# Designing a minibinder for a Campylobacter DUF4209 protein

How does a small protein hold on to a mostly helical surface where oily and aromatic side chains lie beside charged ones? It must cover the greasy parts without leaving polar groups short of partners. That is the problem facing this 64-residue minibinder, whose target is a DUF4209 domain-containing protein from Campylobacter. All structures and binding effects described here come from computation, not laboratory measurement.

Target sequence: MAVDGSILPAFLQILKKHRVSMRFIYDICRNSSAVPAGRADIWAQGLYYVFDRDFLVSSHLLIPQIEHLTRILLQQEKIPTTTIDENGVESEKSINSLLQEPKIYKLLGRDLTEELKFLLTEPMGLNYRNKICHGLVSESPNYADIYIWWLCLRLTVNNCVSFENAC

Starting binder: MDYDPDNPTALKTGARVEYYVKQGDKEKALEVLEYYLEINPDDTENLFFLEILADYFGVPFSVN

Computed backbone of the complex, before any changes:
């Protein structure tokens, strides 16, 4: 049985007591195995702008990075992330197909995987990835933006030093 | 979309709060949050998230 606690509670205390800098967030991202090589700056910007109450910018930066992370994790396990049609044309699998791979539960954990499915892909959930791609998201306060930030924060902090990067 | 008050999650609770705020009913939004707190008083991580969400929507929710 695992006895190691998450560092998330300590990190949340820092957030409650201090205004953190972009550099601080970047250093967390750079040291997190949840953040693929070459993506720390994009992830850091996505996580940081919530402190300026800019959740819309945050979600629009982070949702494509979640999809990219999902591909990288599956590729590391040698699971195909593309399809090849009868004409030999290769295309990327949809995020819905990627999240249906059984290994994803072990790579992201059950709770995080179910949250991603609800937010991004499920018709009975928020289906937010599809809404962003069709330009259906307004400037008004939006729950999905806040939850995407919360999900990515937990993912980044909880995997600091514990995930292997795809580098 | 029907919220199941007997089986709340933080994710679904947040969605219900948004629904009521957009209907102009911050009182019901607060009731939804208070119910989550009543059922899940020790869920400090999700309660932290829900306080941020409440503040963003202008709902006067506090966990202490």
């Amino acid at each position: 049985m695992a006895v190691d606690g998450s560092i998330l509670p300590a990190f949340l205390q820092i957030l409650k007591k201090h205004r953190v800098s972009m550099r601080f967030i970047y250093d967390i991202c750079r040291n997190s195995s949840a953040v693929p090589a070459g993506r720390a700056d994009i992830w850091a910007q996505g996580l940081y702008y919530v402190f300026d109450r800019d959740f819309l910018v945050s979600s629009h930066l982070l949702i494509p990075q979640i999809e990219h992370l999902t591909r990288i994790l599956l590729q590391q396990e040698k699971i195909p992330t593309t399809t090849i049609d009868e004409n030999g044309v290769e295309s990327e699998k949809s995020i819905n197909s990627l999240l249906q791979e059984p290994k994803i539960y072990k790579l992201l954990g059950r709770d995080l995987t179910e949250e991603l499915k609800f937010l991004l892909t499920e018709p009975m959930g928020l289906n937010y990835r599809n809404k962003i791609c069709h330009g259906l998201v307004s400037e008004s306060p939006n729950y999905a933006d806040i939850y995407i930030w919360w999900l990515c924060l937990r993912l980044t902090v909880n995997n600091c030093v514990s995930f292997e990067n795809a580098c | 979309m029907d919220y199941d008050p007997d089986n709340p999650t933080a994710l679904k609770t947040g969605a219900r709060v948004e629904y009521y705020v957009k209907q102009g009913d911050k009182e019901k939004a607060l009731e939804v949050l208070e119910y989550y707190l009543e059922i899940n008083p020790d869920d400090t991580e999700n309660l932290f998230f829900l306080e941020i969400l409440a503040d963003y929507f202008g709902v006067p929710f506090s966990v202490n």

Each candidate changes the binder and is compared with the parent sequence, the best design so far.

## Leu11Lys/Glu45Pro

Q: Binder Leu11, in helix 1, touches target Glu115, Phe118, Tyr143 and Tyr147; Glu45, in helix 3, touches target Leu8 and Trp150. What do lysine and proline do?

A: The candidate is a better predicted binder and becomes the parent sequence. The pose shifts, Lys11 forms a salt bridge with target Glu115, and Pro45 meets target Leu12 and Trp150. Proline may suit that oily patch, but neither change is isolated.

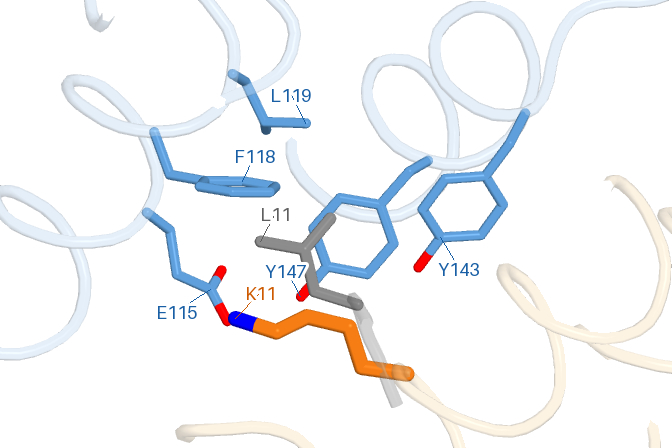
Leu11Lys near target Glu115, Phe118 and Tyr147, with the old side chain gray, the new one orange and target residues blue. These views use one predicted model apiece and draw its polar contacts as dashes; the discussion ignores those that don't recur across predictions.

## Phe48Met/Asp55Asn

Q: In binder helix 3, Phe48 rests on target Leu12, Leu15, Lys16 and Phe51, while Asp55 pairs with target Arg53. Can methionine and asparagine substitute?

A: Predicted binding is far worse. Met48 retains only the leucines, and the salt bridge becomes a hydrogen bond. Either loss could be responsible.

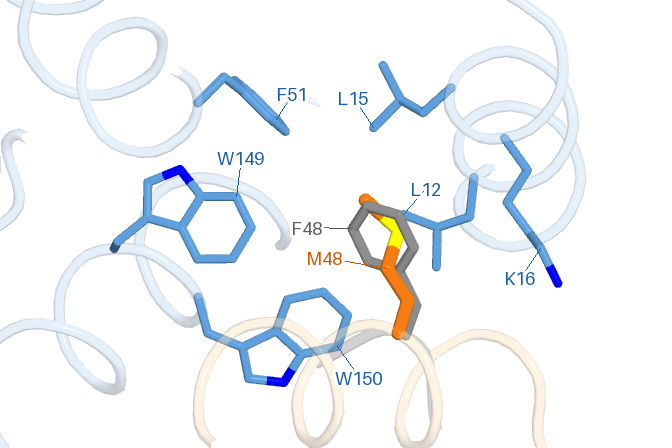
Phe48Met beside target Leu12, Leu15, Lys16 and Phe51.

## Ala15Gln

Q: Binder Ala15, in helix 1, only grazes target Tyr143. What does a longer side chain do?

A: It gives a better predicted binder, and Gln15 is carried forward. Glutamine lies against that tyrosine, and its reach probably helps, even though the binder's Lys11 loses its salt bridge.

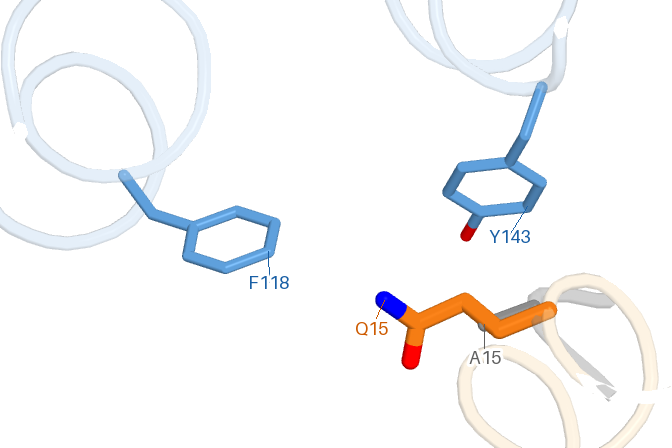
Ala15Gln with target Phe118 and Tyr143.

## Tyr56Phe

Q: Binder Tyr56, in helix 3, touches target Phe55 and Pro141 and hydrogen-bonds to target Asp145 and the Asn142 backbone. Does its hydroxyl matter?

A: Predicted binding is about the same, so the parent sequence stays. Phe56 loses the hydrogen bonds but keeps the ring's main contacts and adds target Ile146, suggesting that the hydroxyl is dispensable.

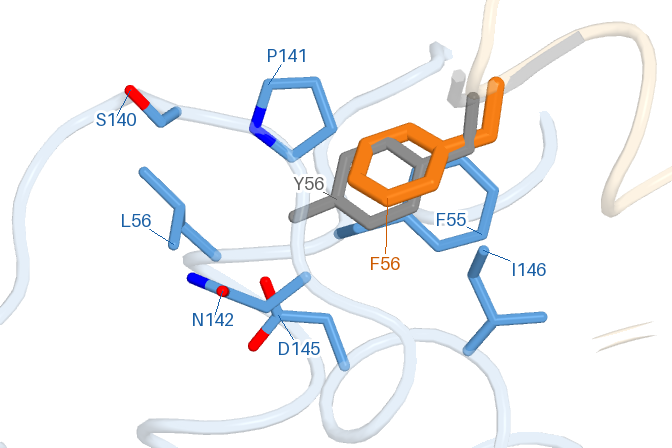
Tyr56Phe among target Phe55, Pro141, Asn142, Asp145 and Ile146.

## Tyr3Asp/Leu53Arg

Q: Binder Tyr3, in a loop, contacts target Leu112, Leu151 and Leu155 and hydrogen-bonds to Glu115 and Arg154. Binder Leu53, in helix 3, touches target Tyr143 and Ile146. What if both become charged?

A: The candidate is expected to be a much weaker binder, with no reliable placement on the target. Putting charges against oily surfaces is a likely cause.

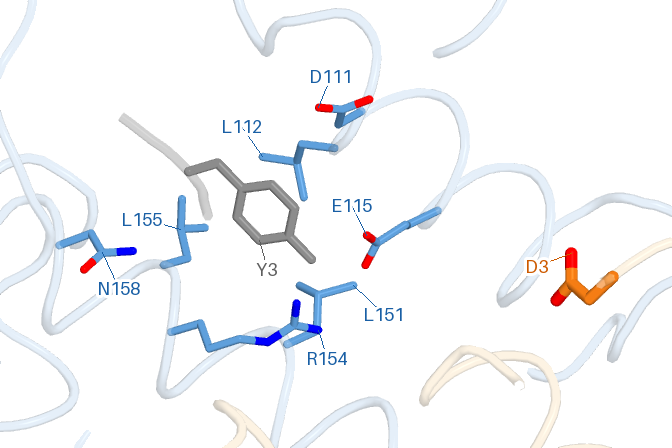
Tyr3Asp, overlaid on the earlier pose, near target Leu112, Glu115 and Arg154.

## Thr44Ile

Q: Binder Thr44, in helix 3, just brushes target Gln13. What does isoleucine do?

A: Predicted binding hardly moves, and threonine stays. Isoleucine is just as peripheral, so it probably has little to grip.

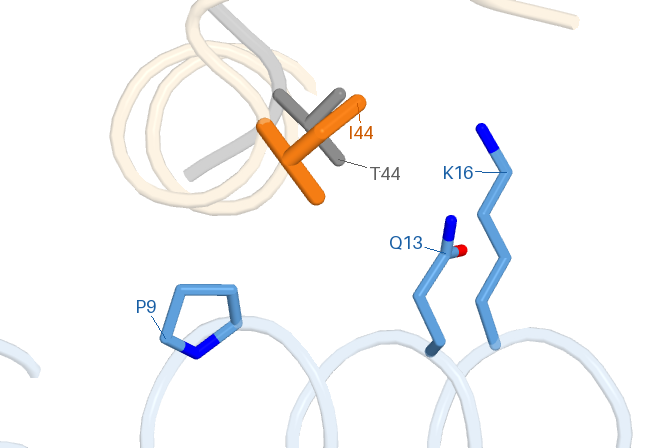
Thr44Ile near target Pro9, Gln13 and Lys16.

## Phe49Met/Leu53Met/Phe57His

Q: Along binder helix 3, Phe49 touches target Ile146 and Trp150, Leu53 touches target Tyr143 and Ile146, and Phe57 touches target residues Pro141 to Tyr143. How do two methionines and a histidine fare?

A: The result is a far poorer predicted binder whose position is uncertain. Flexible or polar replacements may blur the shape of this hydrophobic face.

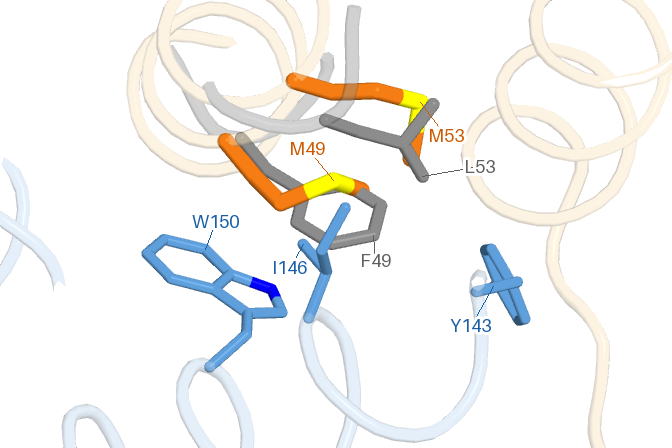
Phe49Met/Leu53Met with target Tyr143, Ile146 and Trp150.

## Tyr3Phe/Lys11Ser/Tyr56Phe

Q: Binder Tyr3 hydrogen-bonds to target Glu115 and Arg154, Lys11 lies against target Phe118 and Tyr147, and Tyr56 hydrogen-bonds to target Asn142 and Asp145. What follows from trimming all three?

A: The candidate is predicted to bind worse. Phe3 has no lasting contact, and Ser11 trades its packing for a hydrogen bond to target Tyr143. Since Tyr56Phe alone is neutral, the other changes are likelier causes.

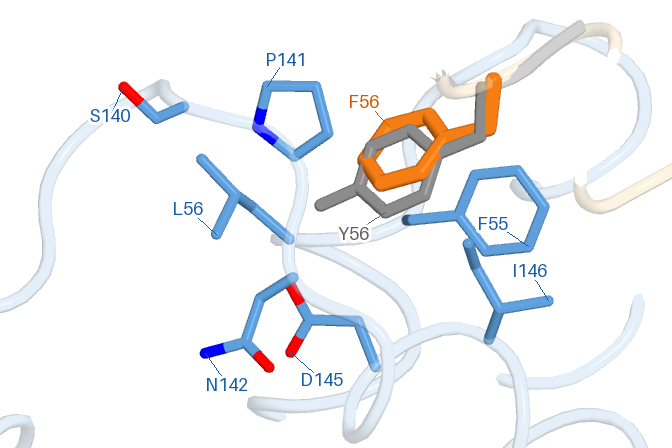
Tyr56Phe beside target Phe55, Pro141 and Ile146.

## Met1Lys/Phe49Asp/Ile52Val

Q: The binder's terminal Met1 touches target Ala34, Leu69, Leu73 and Leu155. Its Phe49 and Ile52 share target Ile146 and touch Trp150 and Trp149, respectively. What do lysine, aspartate and valine do?

A: Predicted binding is much weaker, and no trustworthy pose emerges. Burying aspartate in place of a ring is probably costly, though it is not tested alone.

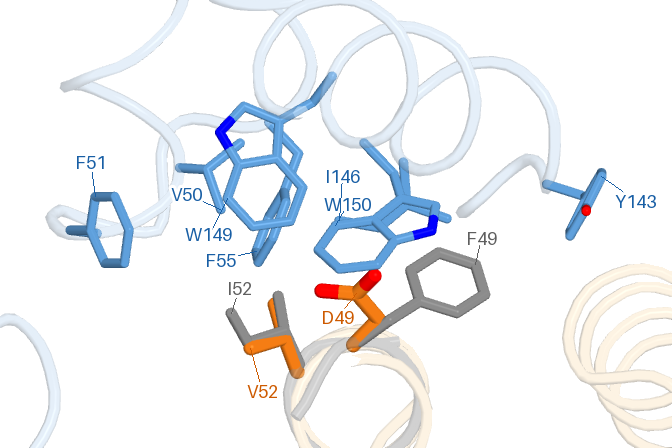
Phe49Asp/Ile52Val, overlaid on the earlier pose, with target Ile146, Trp149 and Trp150.

## Gln15Trp

Q: Binder Gln15 leans on target Tyr143. How does a large ring compare?

A: It is an equally good predicted binder, and glutamine stays. Trp15 also reaches target Phe118 and Leu126, but lost contacts at the binder's N-terminus may offset this.

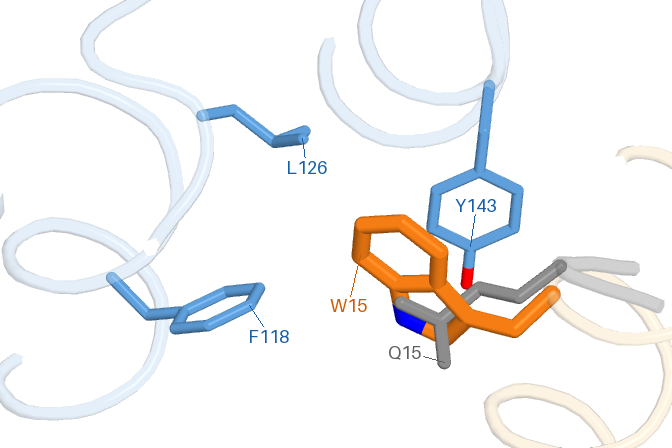
Gln15Trp with target Phe118, Leu126 and Tyr143.

## Gln15Leu

Q: What if leucine replaces binder Gln15 against target Tyr143?

A: Predicted binding is essentially unchanged, and leucine is not adopted. It still touches the tyrosine, so reach seems to matter more here than polarity.

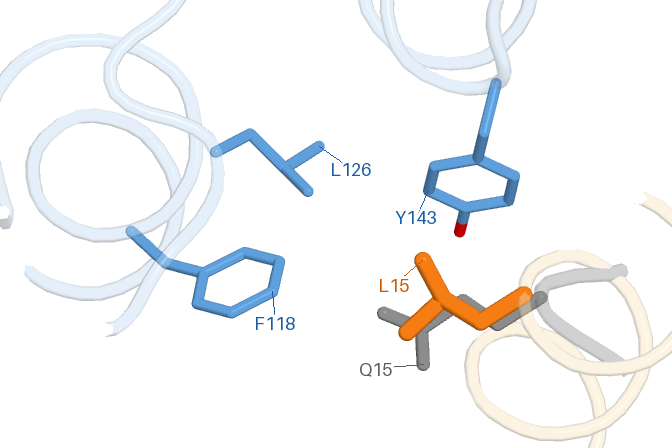
Gln15Leu near target Phe118, Leu126 and Tyr143.

## Lys11Leu

Q: Binder Lys11 contacts target Phe118 and Tyr147. What does restoring leucine do?

A: This candidate is expected to be a stronger binder and becomes the parent sequence. Leu11 nestles among target Glu115, Leu119, Tyr143 and Tyr147, a largely nonpolar setting that probably suits it. The pose shifts, bringing binder Met1 to target Phe118 and letting Gln15 hydrogen-bond to target Tyr143. In hindsight, Glu45Pro may explain the first gain.

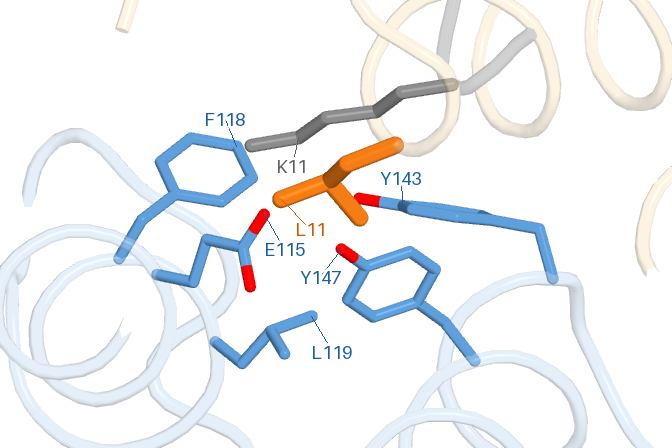
Lys11Leu among target Glu115, Phe118, Leu119, Tyr143 and Tyr147.

## Met1Ala/Glu18Arg/Leu53Met

Q: Binder Met1 touches target Glu115 and Phe118. Glu18, in helix 1, touches target Asn142 and hydrogen-bonds to the Tyr143 backbone, while Leu53 meets target Tyr143 and Ile146. How do alanine, arginine and methionine fare?

A: The candidate is predicted to bind far worse. Ala1 loses steady contact and Arg18 lacks the backbone hydrogen bond, while Met53 keeps leucine's partners. The first two look more suspect, but none is isolated.

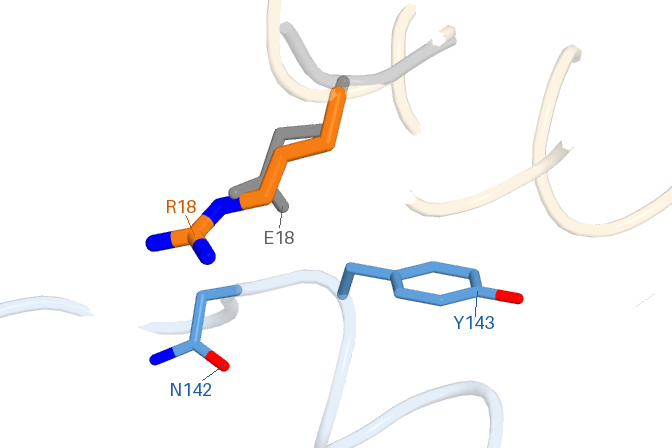
Glu18Arg with target Asn142 and Tyr143.

## Gly14Ala/Ile52Val/Tyr56Phe

Q: Binder Gly14, in helix 1, skims target Tyr143. Ile52 touches target Phe55 and Trp149, and Tyr56 touches target Phe55, Pro141 and Ile146. What do these three small changes do?

A: They make a better predicted binder, and all are carried forward. Ala14 presses on target Tyr143, Val52 makes only light contact, and Phe56 keeps the same partners. Alanine may fill a gap and steady the helix, but the credit belongs to the set.

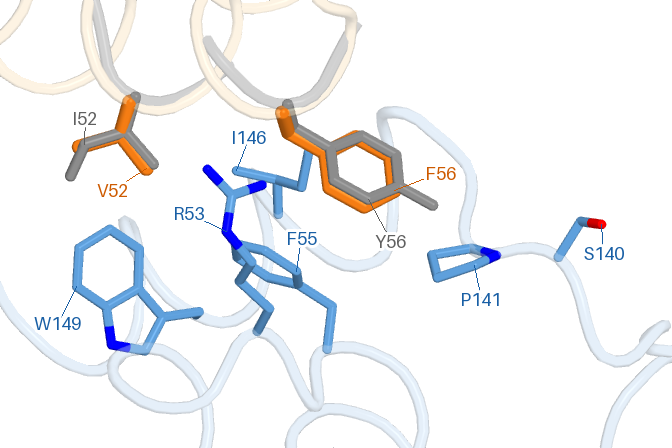
Ile52Val/Tyr56Phe beside target Phe55, Pro141, Ile146 and Trp149.

## Lys12Gln

Q: Binder Lys12, in helix 1, grazes target Phe118. Does its charge matter?

A: Predicted binding stays level, and lysine remains. Gln12 makes no consistent contact, as might be expected at the rim.

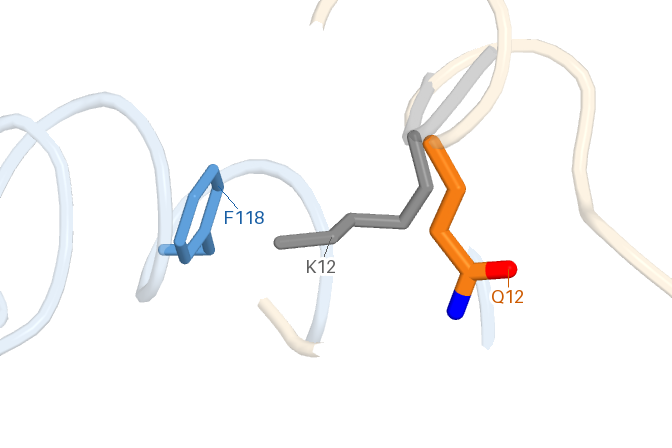
Lys12Gln near target Phe118.

## Ala10Glu/Phe49His/Glu51Arg

Q: Binder Ala10, in helix 1, brushes target Tyr147. In helix 3, Phe49 touches target Ile146, Tyr147 and Trp150, and Glu51 pairs with target Lys16. What do glutamate, histidine and arginine do?

A: A much weaker binder is expected, with no dependable pose. Histidine brings polarity to an oily patch and arginine could repel target Lys16; either might contribute.

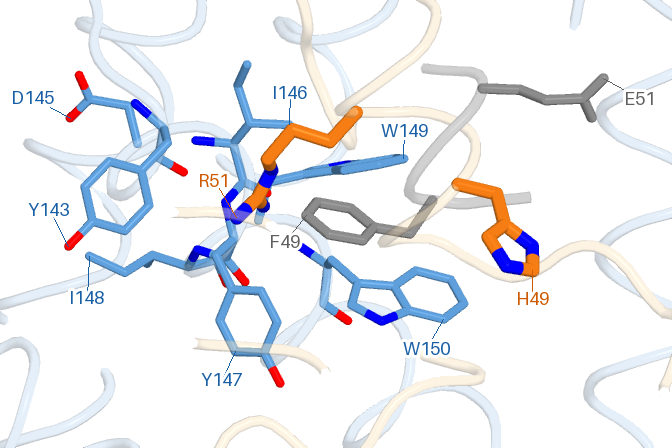
Phe49His/Glu51Arg, overlaid on the earlier pose, with target Ile146, Tyr147 and Trp150.

## Leu11Phe/Phe49Trp

Q: Binder Leu11 sits among target Glu115, Phe118, Leu119, Tyr143 and Tyr147, and Phe49 against target Ile146, Tyr147 and Trp150. What if both grow?

A: The candidate is a far poorer predicted binder. Phe11 loses target Glu115, Trp49 loses target Ile146, and binder Asn46 no longer hydrogen-bonds to target Trp150. The extra bulk may disturb a close fit.

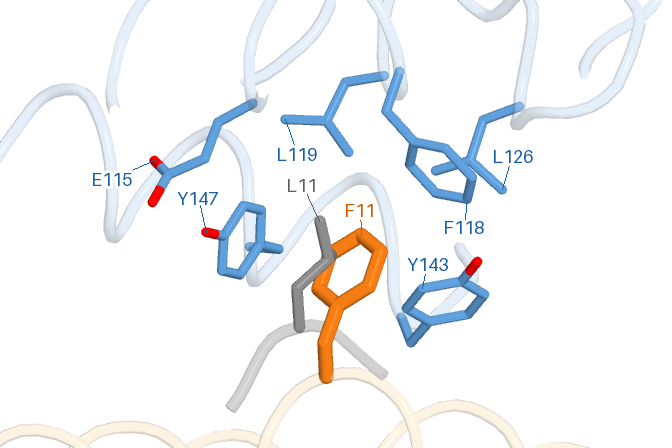
Leu11Phe among target Phe118, Leu119, Tyr143 and Tyr147.

## Ala10Gly/Leu11Phe/Ala14Ser

Q: In binder helix 1, Ala10 skims target Tyr147, Leu11 lies amid target Phe118, Leu119, Tyr143 and Tyr147, and Ala14 touches target Tyr143. How do glycine, phenylalanine and serine fare?

A: Predicted binding is far worse. Gly10 and Ser14 keep their neighbors, but Phe11 loses target Tyr143 and binder Asn46 again loses its hydrogen bond. Phe11 is the shared suspect, though glycine and serine could also loosen the helix.

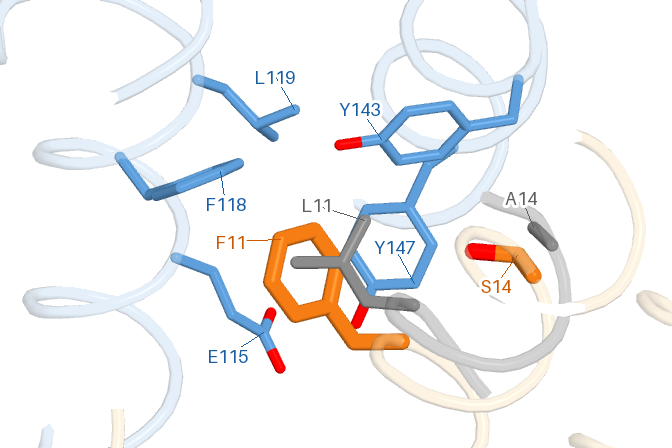
Leu11Phe/Ala14Ser with target Phe118, Tyr143 and Tyr147.

## Lys12Ile/Val52Arg

Q: Binder Lys12 grazes target Phe118, and Val52 lightly meets target Phe55, Ile146 and Trp149. What do isoleucine and arginine do?

A: The candidate is predicted to bind worse. Ile12 remains marginal and Arg52 finds no steady partner, perhaps because its charge is ill suited to those nonpolar neighbors.

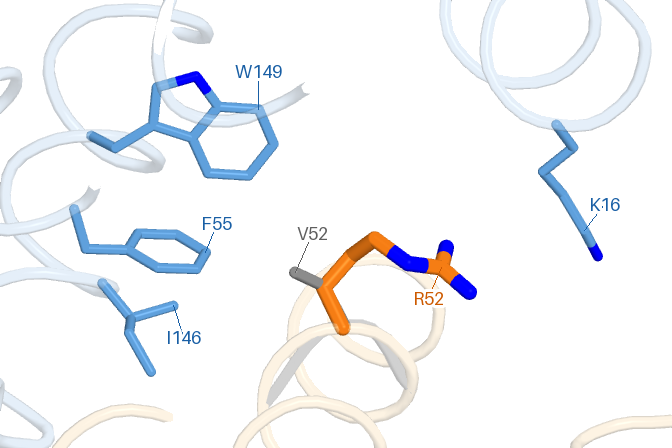
Val52Arg near target Lys16, Phe55, Ile146 and Trp149.

## The resulting design

The best design carries Gly14Ala/Ala15Gln/Glu45Pro/Ile52Val/Tyr56Phe. It is predicted to bind far better than the starting binder, with a confidently modelled interface.

Final binder: MDYDPDNPTALKTAQRVEYYVKQGDKEKALEVLEYYLEINPDDTPNLFFLEVLADFFGVPFSVN

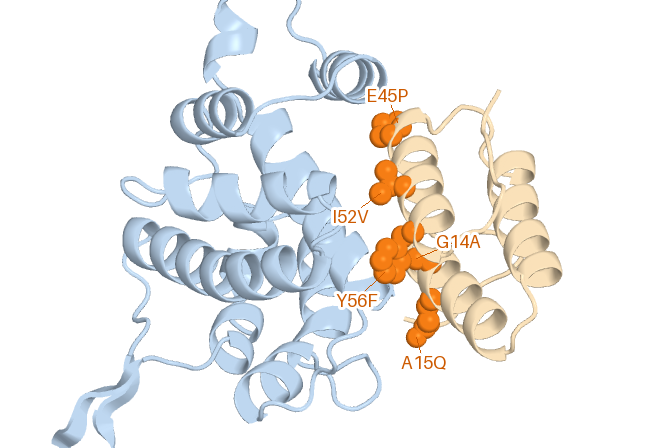
The final complex, with the target pale blue, the binder pale orange and side chains that differ from the start as orange spheres.

## What this target wants

The predictions favor two binder helices fitted around target Tyr143, Ile146, Tyr147 and Trp150. In helix 1, they favor leucine at position 11, alanine at 14 and a side chain long enough to reach target Tyr143 at 15. In helix 3, they favor a hydrophobic face of Pro45, Phe48, Phe49, Leu53 and an aromatic ring at 56, with a modest nonpolar residue at 52.

Around this core, the best design keeps binder Met1 against target Phe118, Glu18 bonded to the target Tyr143 backbone and Asn46 bonded to target Trp150. Binder Glu51 and Asp55 pair with target Lys16 and Arg53, respectively. Binder positions 12 and 44 appear tolerant.

The predictions disfavor charges on the hydrophobic face, removal of the acidic partners, phenylalanine at binder position 11 and every tested replacement of Phe49. These warnings come from combined changes, so each individual contribution remains an inference.